# Mutating a minibinder against an Hpt domain-containing protein

The target is an Hpt domain-containing protein from Hoeflea.

Target sequence: MASYTPNASASQELPQAALDRIAELRRLFIERSDANLLQIRKLLELREVSGGSREKDGELIKLAHSLAGASALFGFPAQGEAAFNAETLLRSPGYSEAEFARVFRDLIGRLSALN

Starting binder: SDREVRRKLLEQLLESVIRMRDTDLPSDQHIEEIKFIIELLKALGDEFEEEVEELQEIVEEIEEGDDPEVRQKFKDLIDKLIEKLERKLEEMDQ

Computed backbone of the complex, before any changes:
Amino acid sequence: MASYTPNASASQELPQAALDRIAELRRLFIERSDANLLQIRKLLELREVSGGSREKDGELIKLAHSLAGASALFGFPAQGEAAFNAETLLRSPGYSEAEFARVFRDLIGRLSALN
Amino acid sequence: SDREVRRKLLEQLLESVIRMRDTDLPSDQHIEEIKFIIELLKALGDEFEEEVEELQEIVEEIEEGDDPEVRQKFKDLIDKLIEKLERKLEEMDQ
Repeated sequence: MASYTPNASASQELPQAALDRIAELRRLFIERSDANLLQIRKLLELREVSGGSREKDGELIKLAHSLAGASALFGFPAQGEAAFNAETLLRSPGYSEAEFARVFRDLIGRLSALN
Repeated sequence: SDREVRRKLLEQLLESVIRMRDTDLPSDQHIEEIKFIIELLKALGDEFEEEVEELQEIVEEIEEGDDPEVRQKFKDLIDKLIEKLERKLEEMDQ
């Protein structure tokens, strides 16, 4: 049985192999998000133990930035917005501890809902 | 449907790329997002082959160093990609 199979360049549709690859990439992103959640929790514990030291804000910024960029891409816009808000807060001069707590509580909640 | 999945992917790519354009951060802060974008563009087939090659090159240049010339090249590439994604979405509405 030799049947004509449309090639992957057929416009307006995606072949099954492309759909499978997209699903795999989305799954890998979810796994990375879980790992990033653990890293954020660790950094927040260190911050609390140090009396609110902002020495590690750079590491939190990098994690939040990476999450913001990729979350929207894979269909998690609320998580992306929470991550963007966290990055924006940390880059602002003189943010308050109340703002920090509210923003990171939201981000952690969004990340925790993925799993 | 496959057509609905393709449209949604293009919309998500466009939203993500616009946000990258509007974020004034050093290029090395975008690398992981760019790598996901590269893989998703590859999944769309050959229609973004030029953009994939340019994005792969810019990732290598960013990893070698944060250079103002590389930053400008990145911004130009992002603008070009946005225009193409908008055109592809417009074509789907016709």

All structures and binding outcomes here are computational predictions, not measurements.

## F36D

The first candidate, F36D, gives a large predicted gain and becomes the incumbent. In the binder's second helix, F36 lies against target F29, R32, A70 and F74. Aspartate keeps the F74 contact and forms a salt bridge with R32, while binder Q12 gains a hydrogen bond to the target's L73 backbone. The site looks hydrophobic, but pairing its arginine seems to matter more than filling it.

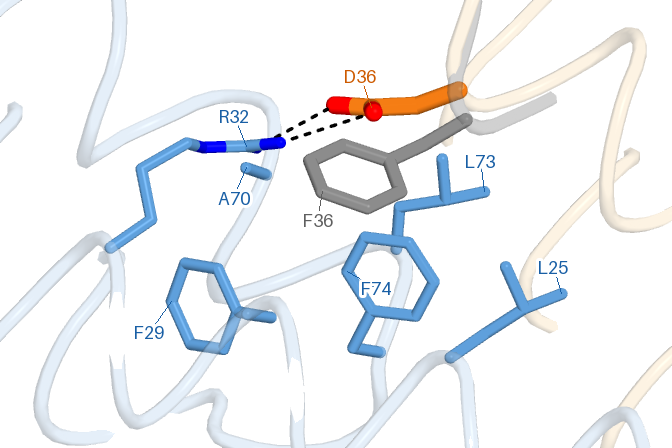
F36D near target R32 and F74, with the old side chain gray, the new one orange and target residues blue. The close-ups each come from a single predicted structure, whose polar contacts are dashed; a bond that most other predictions lack is treated as absent in the text.

## D2Q

With D2Q, predicted affinity holds steady, so the mutation is not kept. Binder D2, at the start of the first helix, sits near the similarly charged target E13. Glutamine removes that pairing and touches target E13 and L19, which suggests the repulsion costs little.

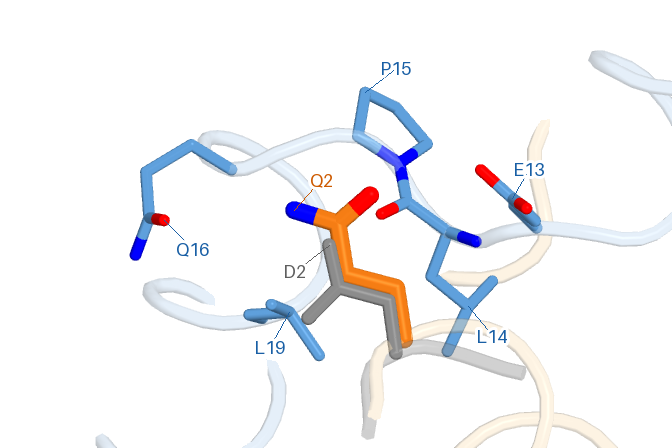
D2Q beside target E13, L14 and L19.

## D36G

D36G makes the modelled interaction much weaker, and D36 stays. The candidate cannot be placed reliably on the target, so there are no new contacts to read. Glycine has no side chain to pair with target R32 or touch F74, and its flexibility may also destabilize the binder's helix.

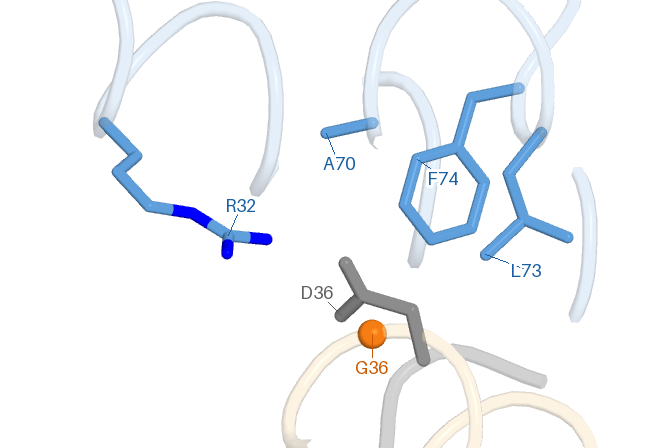
D36G with target R32, A70, L73 and F74.

## Q12N/L13Y

Predicted affinity falls with Q12N/L13Y, and both first-helix mutations are dropped. The shorter asparagine loses binder Q12's hydrogen bond to the target's L73 backbone and only grazes A72, L73 and G75. Tyrosine contacts target L73, as leucine does. Lost reach is a plausible cause, though this candidate cannot separate the mutations.

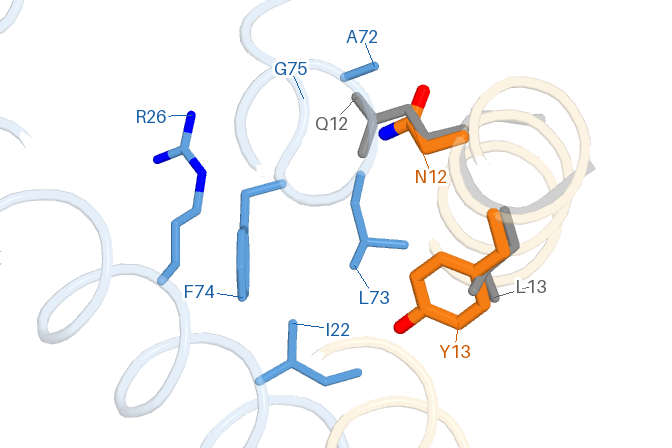
Q12N/L13Y near target A72, L73, F74 and G75.

## D22R

Reversing a loop charge with D22R leaves the modelled interaction about the same, and the incumbent stands. Neither side chain holds a consistent contact with the target, so the charge presumably has little to act on.

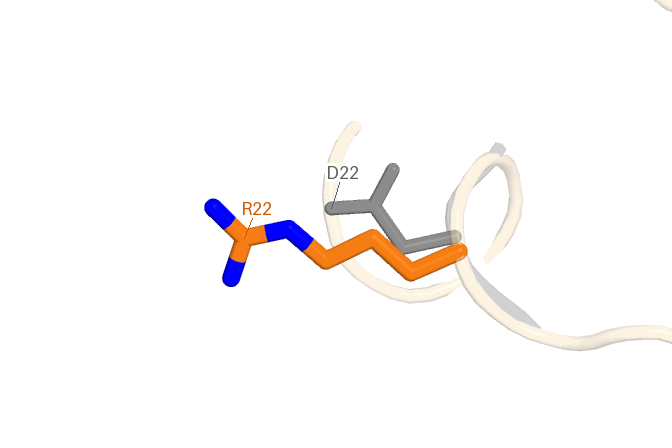
D22R, with no target residue near enough to draw.

## Q12V

Q12V brings a predicted loss and is set aside. Valine still touches target L73 but its side chain cannot hydrogen-bond to the backbone, and binder L13 loses its own L73 contact. Together with the asparagine candidate, this suggests binder position 12 needs a polar group with glutamine's reach.

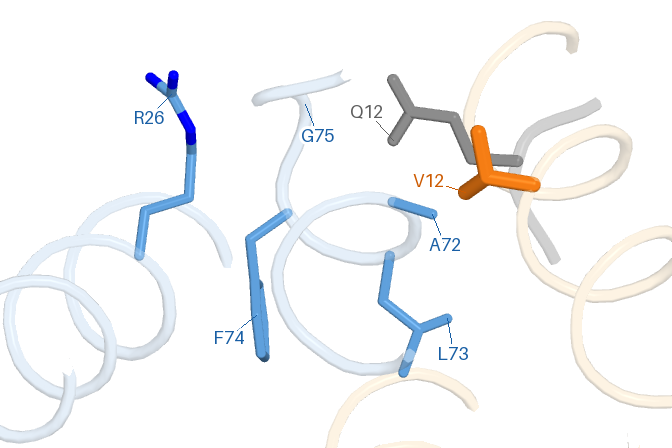
Q12V alongside target A72, L73 and G75.

## L40Y

L40Y produces no clear change in predicted affinity, so leucine remains. From the second helix, binder L40 meets target L25, L73 and F74, and tyrosine trades L25 for I22. This hydrophobic patch apparently accommodates a larger ring without rewarding it.

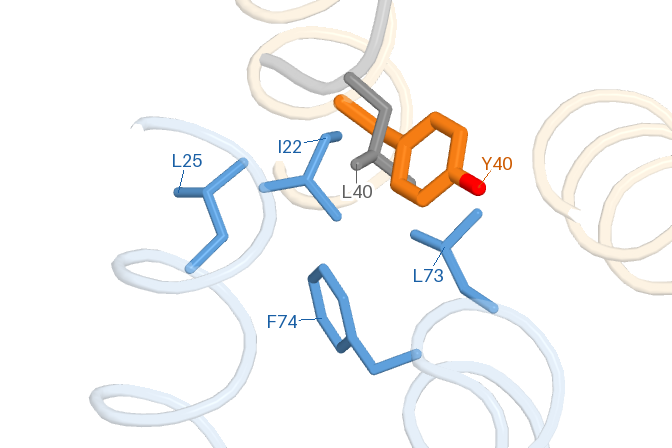
L40Y among target I22, L25, L73 and F74.

## R6A/L40Q

Under R6A/L40Q the modelled interface deteriorates sharply, and the pair is discarded. No dependable bound arrangement emerges. Alanine removes the long binder side chain that rests against target Q12, E13 and L14, while glutamine puts a polar amide where leucine meets target L25, L73 and F74. Either mutation, or both, could be responsible.

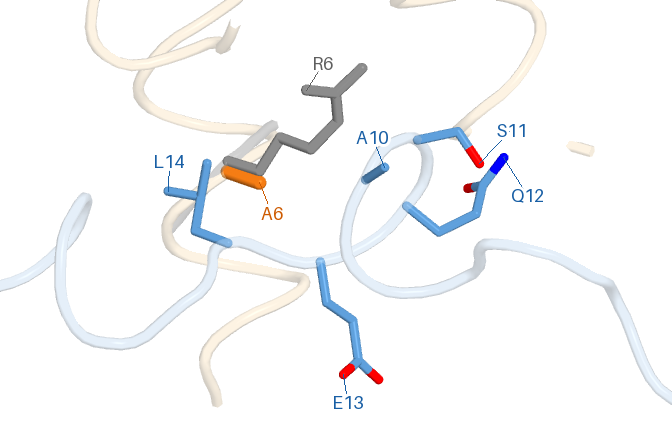
R6A near target Q12, E13 and L14, with the variant laid onto the earlier design's pose.

## E39R

Predicted affinity is essentially unchanged by E39R, which is not adopted. Binder E39, in the second helix, forms a salt bridge with target R21 and touches L25. Arginine keeps the L25 contact, gives up the bridge and approaches the positive target R32. New hydrogen bonds, from binder E33 to target H65 and from the binder's A43 backbone to target R21, may compensate.

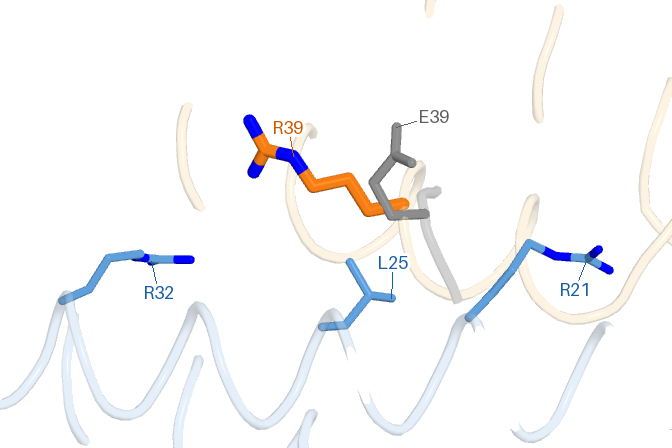
E39R with target R21, L25 and R32.

## R19Y/D22R

The R19Y/D22R candidate shows a large predicted loss and goes no further. Binder R19, in the first helix, only skims target G69, whereas tyrosine meets A68, G69 and F84. Binder R22 also reaches F84. Elsewhere, binder L9, E32 and L40 lose their respective contacts with target I22, S66 and F74, so the new contacts may come at the price of a shifted fit.

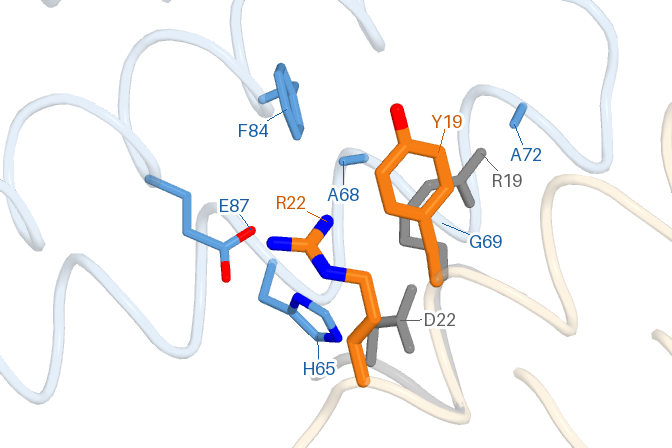
R19Y/D22R near target A68, G69 and F84, with the old binder laid onto the new pose.

## R3F/H30D

The modelled interaction gets stronger with R3F/H30D, and both join F36D in the incumbent. Near the binder's N-terminus, phenylalanine lies against target Q12, replacing arginine's hydrogen bond to it. In the second helix, D30 hydrogen-bonds to target H65, where the previous incumbent's H30 has no stable contact. Either could help, and neither is tested alone.

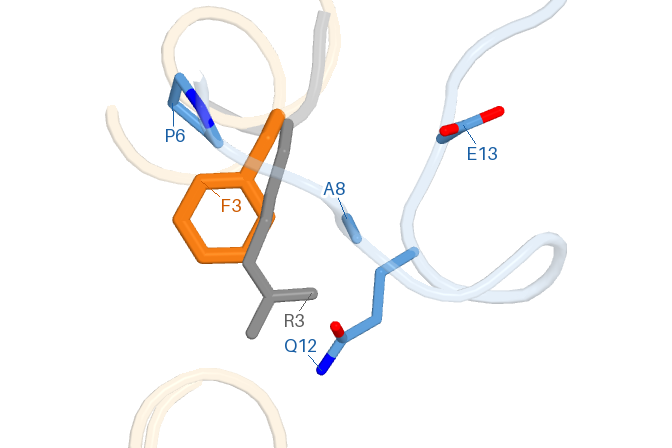
R3F beside target P6, A8, Q12 and E13.

## Q29K

Q29K lowers predicted affinity, so glutamine is retained. Binder Q29, early in the second helix, sits against target K62, H65 and S66. Lysine loses the H65 contact and brings a positive charge toward K62, either of which might account for the loss.

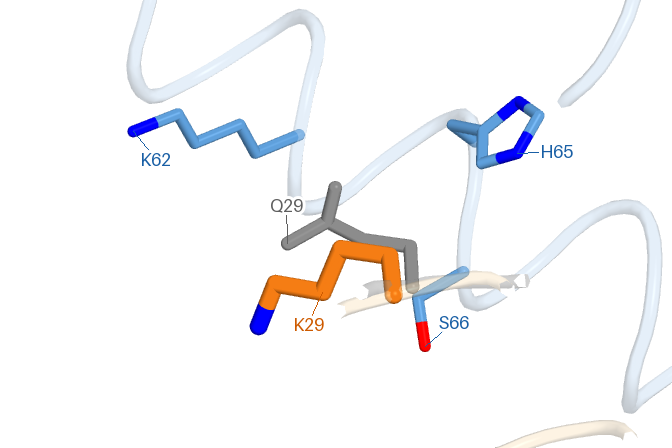
Q29K facing target K62, H65 and S66.

## D2Y/E33N

D2Y/E33N yields neither a predicted gain nor a loss, leaving the incumbent in place. Tyrosine lies along target Q12, E13 and L14. Asparagine exchanges binder E33's contact with target G69 for one with A70 and a hydrogen bond to the S66 backbone. Binder V5, R6 and L9 all lose contacts, perhaps cancelling any benefit.

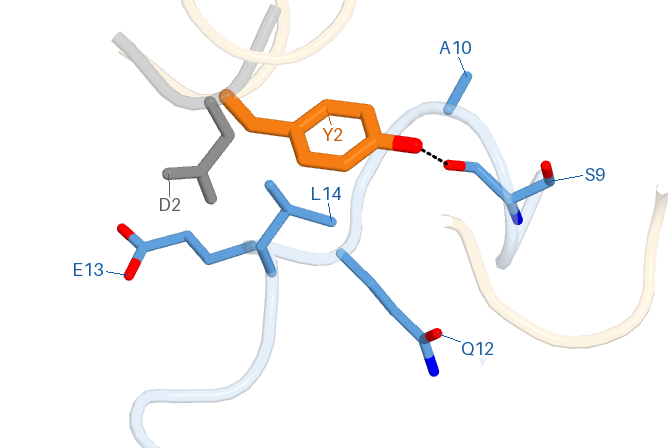
D2Y near target Q12, E13 and L14, with the old binder laid onto the new pose.

## E33V

With E33V the modelled interface improves, and the mutation is carried forward. Glutamate at this second-helix position touches target G69, while valine fits against S66, G69 and A70. These small residues leave a shallow surface that probably suits a compact nonpolar group better than a carboxylate, which is costly to shield from water. Binder S16 also gains a hydrogen bond to the target's G69 backbone, and binder E15 and S16 meet target A72.

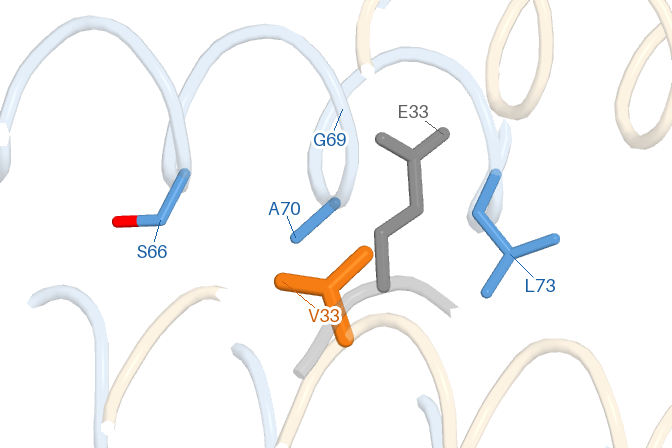
E33V against target S66, G69, A70 and L73.

## A43F

A43F leaves predicted affinity where it is and is not kept. Binder A43, further along the second helix, touches target I22, and phenylalanine extends to A18 and R21 as well. Binder L9 loses its I22 contact, however, so the ring may simply redistribute the packing.

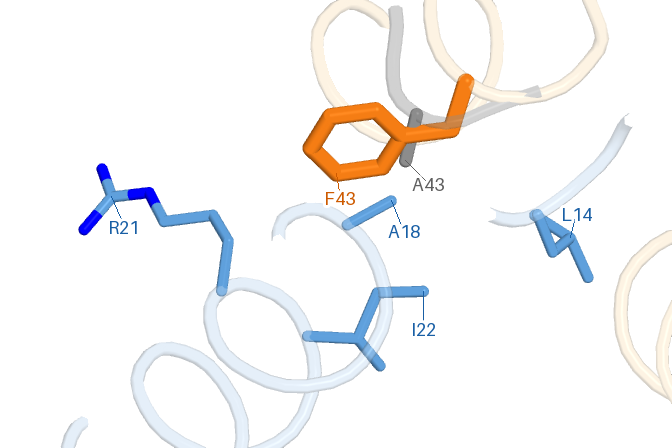
A43F beside target A18, R21 and I22.

## D2Q/A43F

Combined as D2Q/A43F, these mutations make no real difference to the modelled interaction, and neither is adopted. Binder D2 only brushes target Q12, whereas glutamine contacts E13 and hydrogen-bonds to the L14 backbone. Binder F43 again reaches target A18, R21 and I22 while binder L9 loses I22. The added contacts do not explain the flat result.

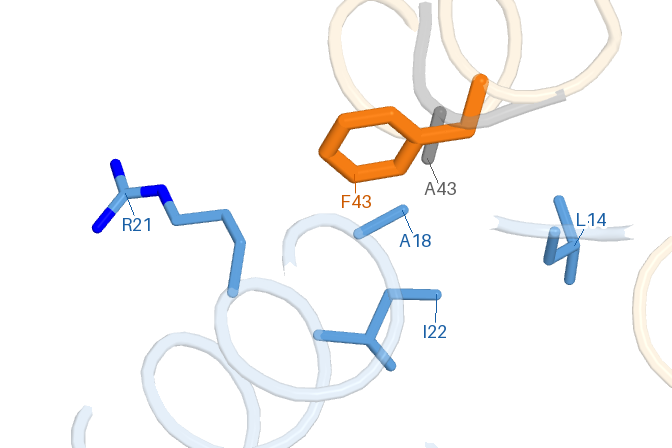
A43F in the D2Q/A43F candidate, with target L14, A18, R21 and I22.

## D22R on the current incumbent

On this background, D22R again leaves predicted affinity level, and aspartate stays. Binder D22 has only a glancing contact with target H65. Arginine now touches target F84, forms a salt bridge with E87 and hydrogen-bonds to T88. Repulsion from target R91, or the cost of ordering a flexible side chain, may offset these.

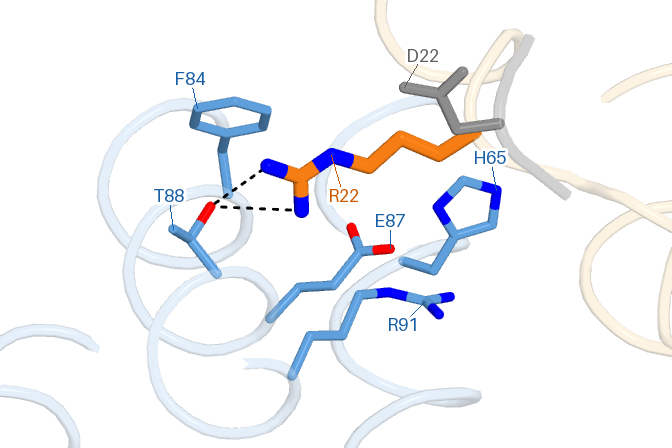
D22R near target F84, E87, T88 and R91.

## R19Y

By itself, R19Y keeps the modelled interaction about as strong, and the incumbent is unchanged. Binder R19 now rests against target A68 and F84, and tyrosine adds G69, A72 and G80. The large predicted loss with R19Y/D22R may therefore reflect the combination or the earlier background, since tyrosine is tolerated here.

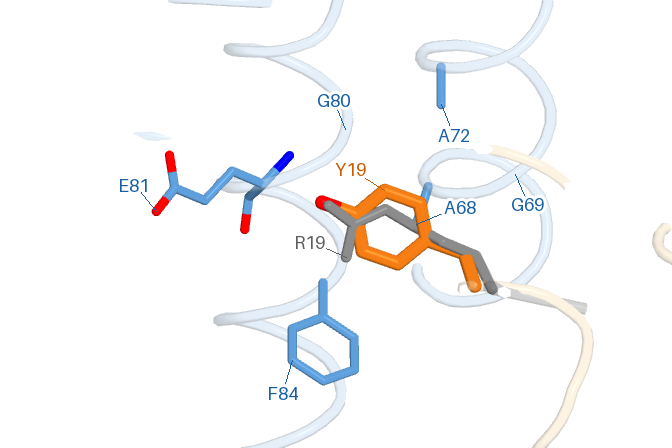
R19Y among target A68, G69, A72, G80 and F84.

## The resulting design

The best design overall is R3F/H30D/E33V/F36D, with a confidently modelled interface and a large predicted gain over the start.

Final binder: SDFEVRRKLLEQLLESVIRMRDTDLPSDQDIEVIKDIIELLKALGDEFEEEVEELQEIVEEIEEGDDPEVRQKFKDLIDKLIEKLERKLEEMDQ

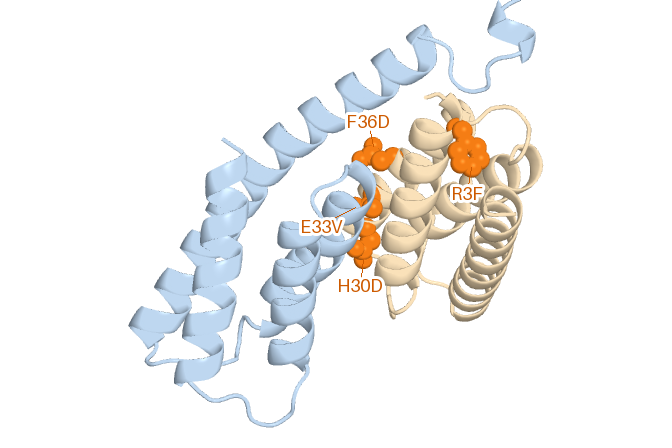
The whole final complex, with the target pale blue, the binder pale orange and the R3F/H30D/E33V/F36D side chains as orange spheres.

## What this target wants from a binder

The predictions most clearly favor aspartate at binder position 36, paired with target R32, and a compact nonpolar residue such as valine at 33, over target S66, G69 and A70. They also favor glutamine at 12, reaching the target's L73 backbone, and glutamine over lysine at 29. R3F/H30D is favored as a pair, although neither residue holds a steady contact in the final model.

Hydrophobic binder residues L9, L13, I37, L40 and A43 cover the surface around target I22 and L73. Binder S16 hydrogen-bonds to the target's G69 backbone, and binder E39 pairs with target R21, though that bridge appears replaceable.

The predictions argue against glycine at 36, shorter side chains at 12, and the combinations R6A/L40Q and R19Y/D22R on the background tested. Extra contacts from positions 2, 19, 22 and 43 bring no predicted gain, so matching the target's local chemistry appears more useful than simply touching more of it.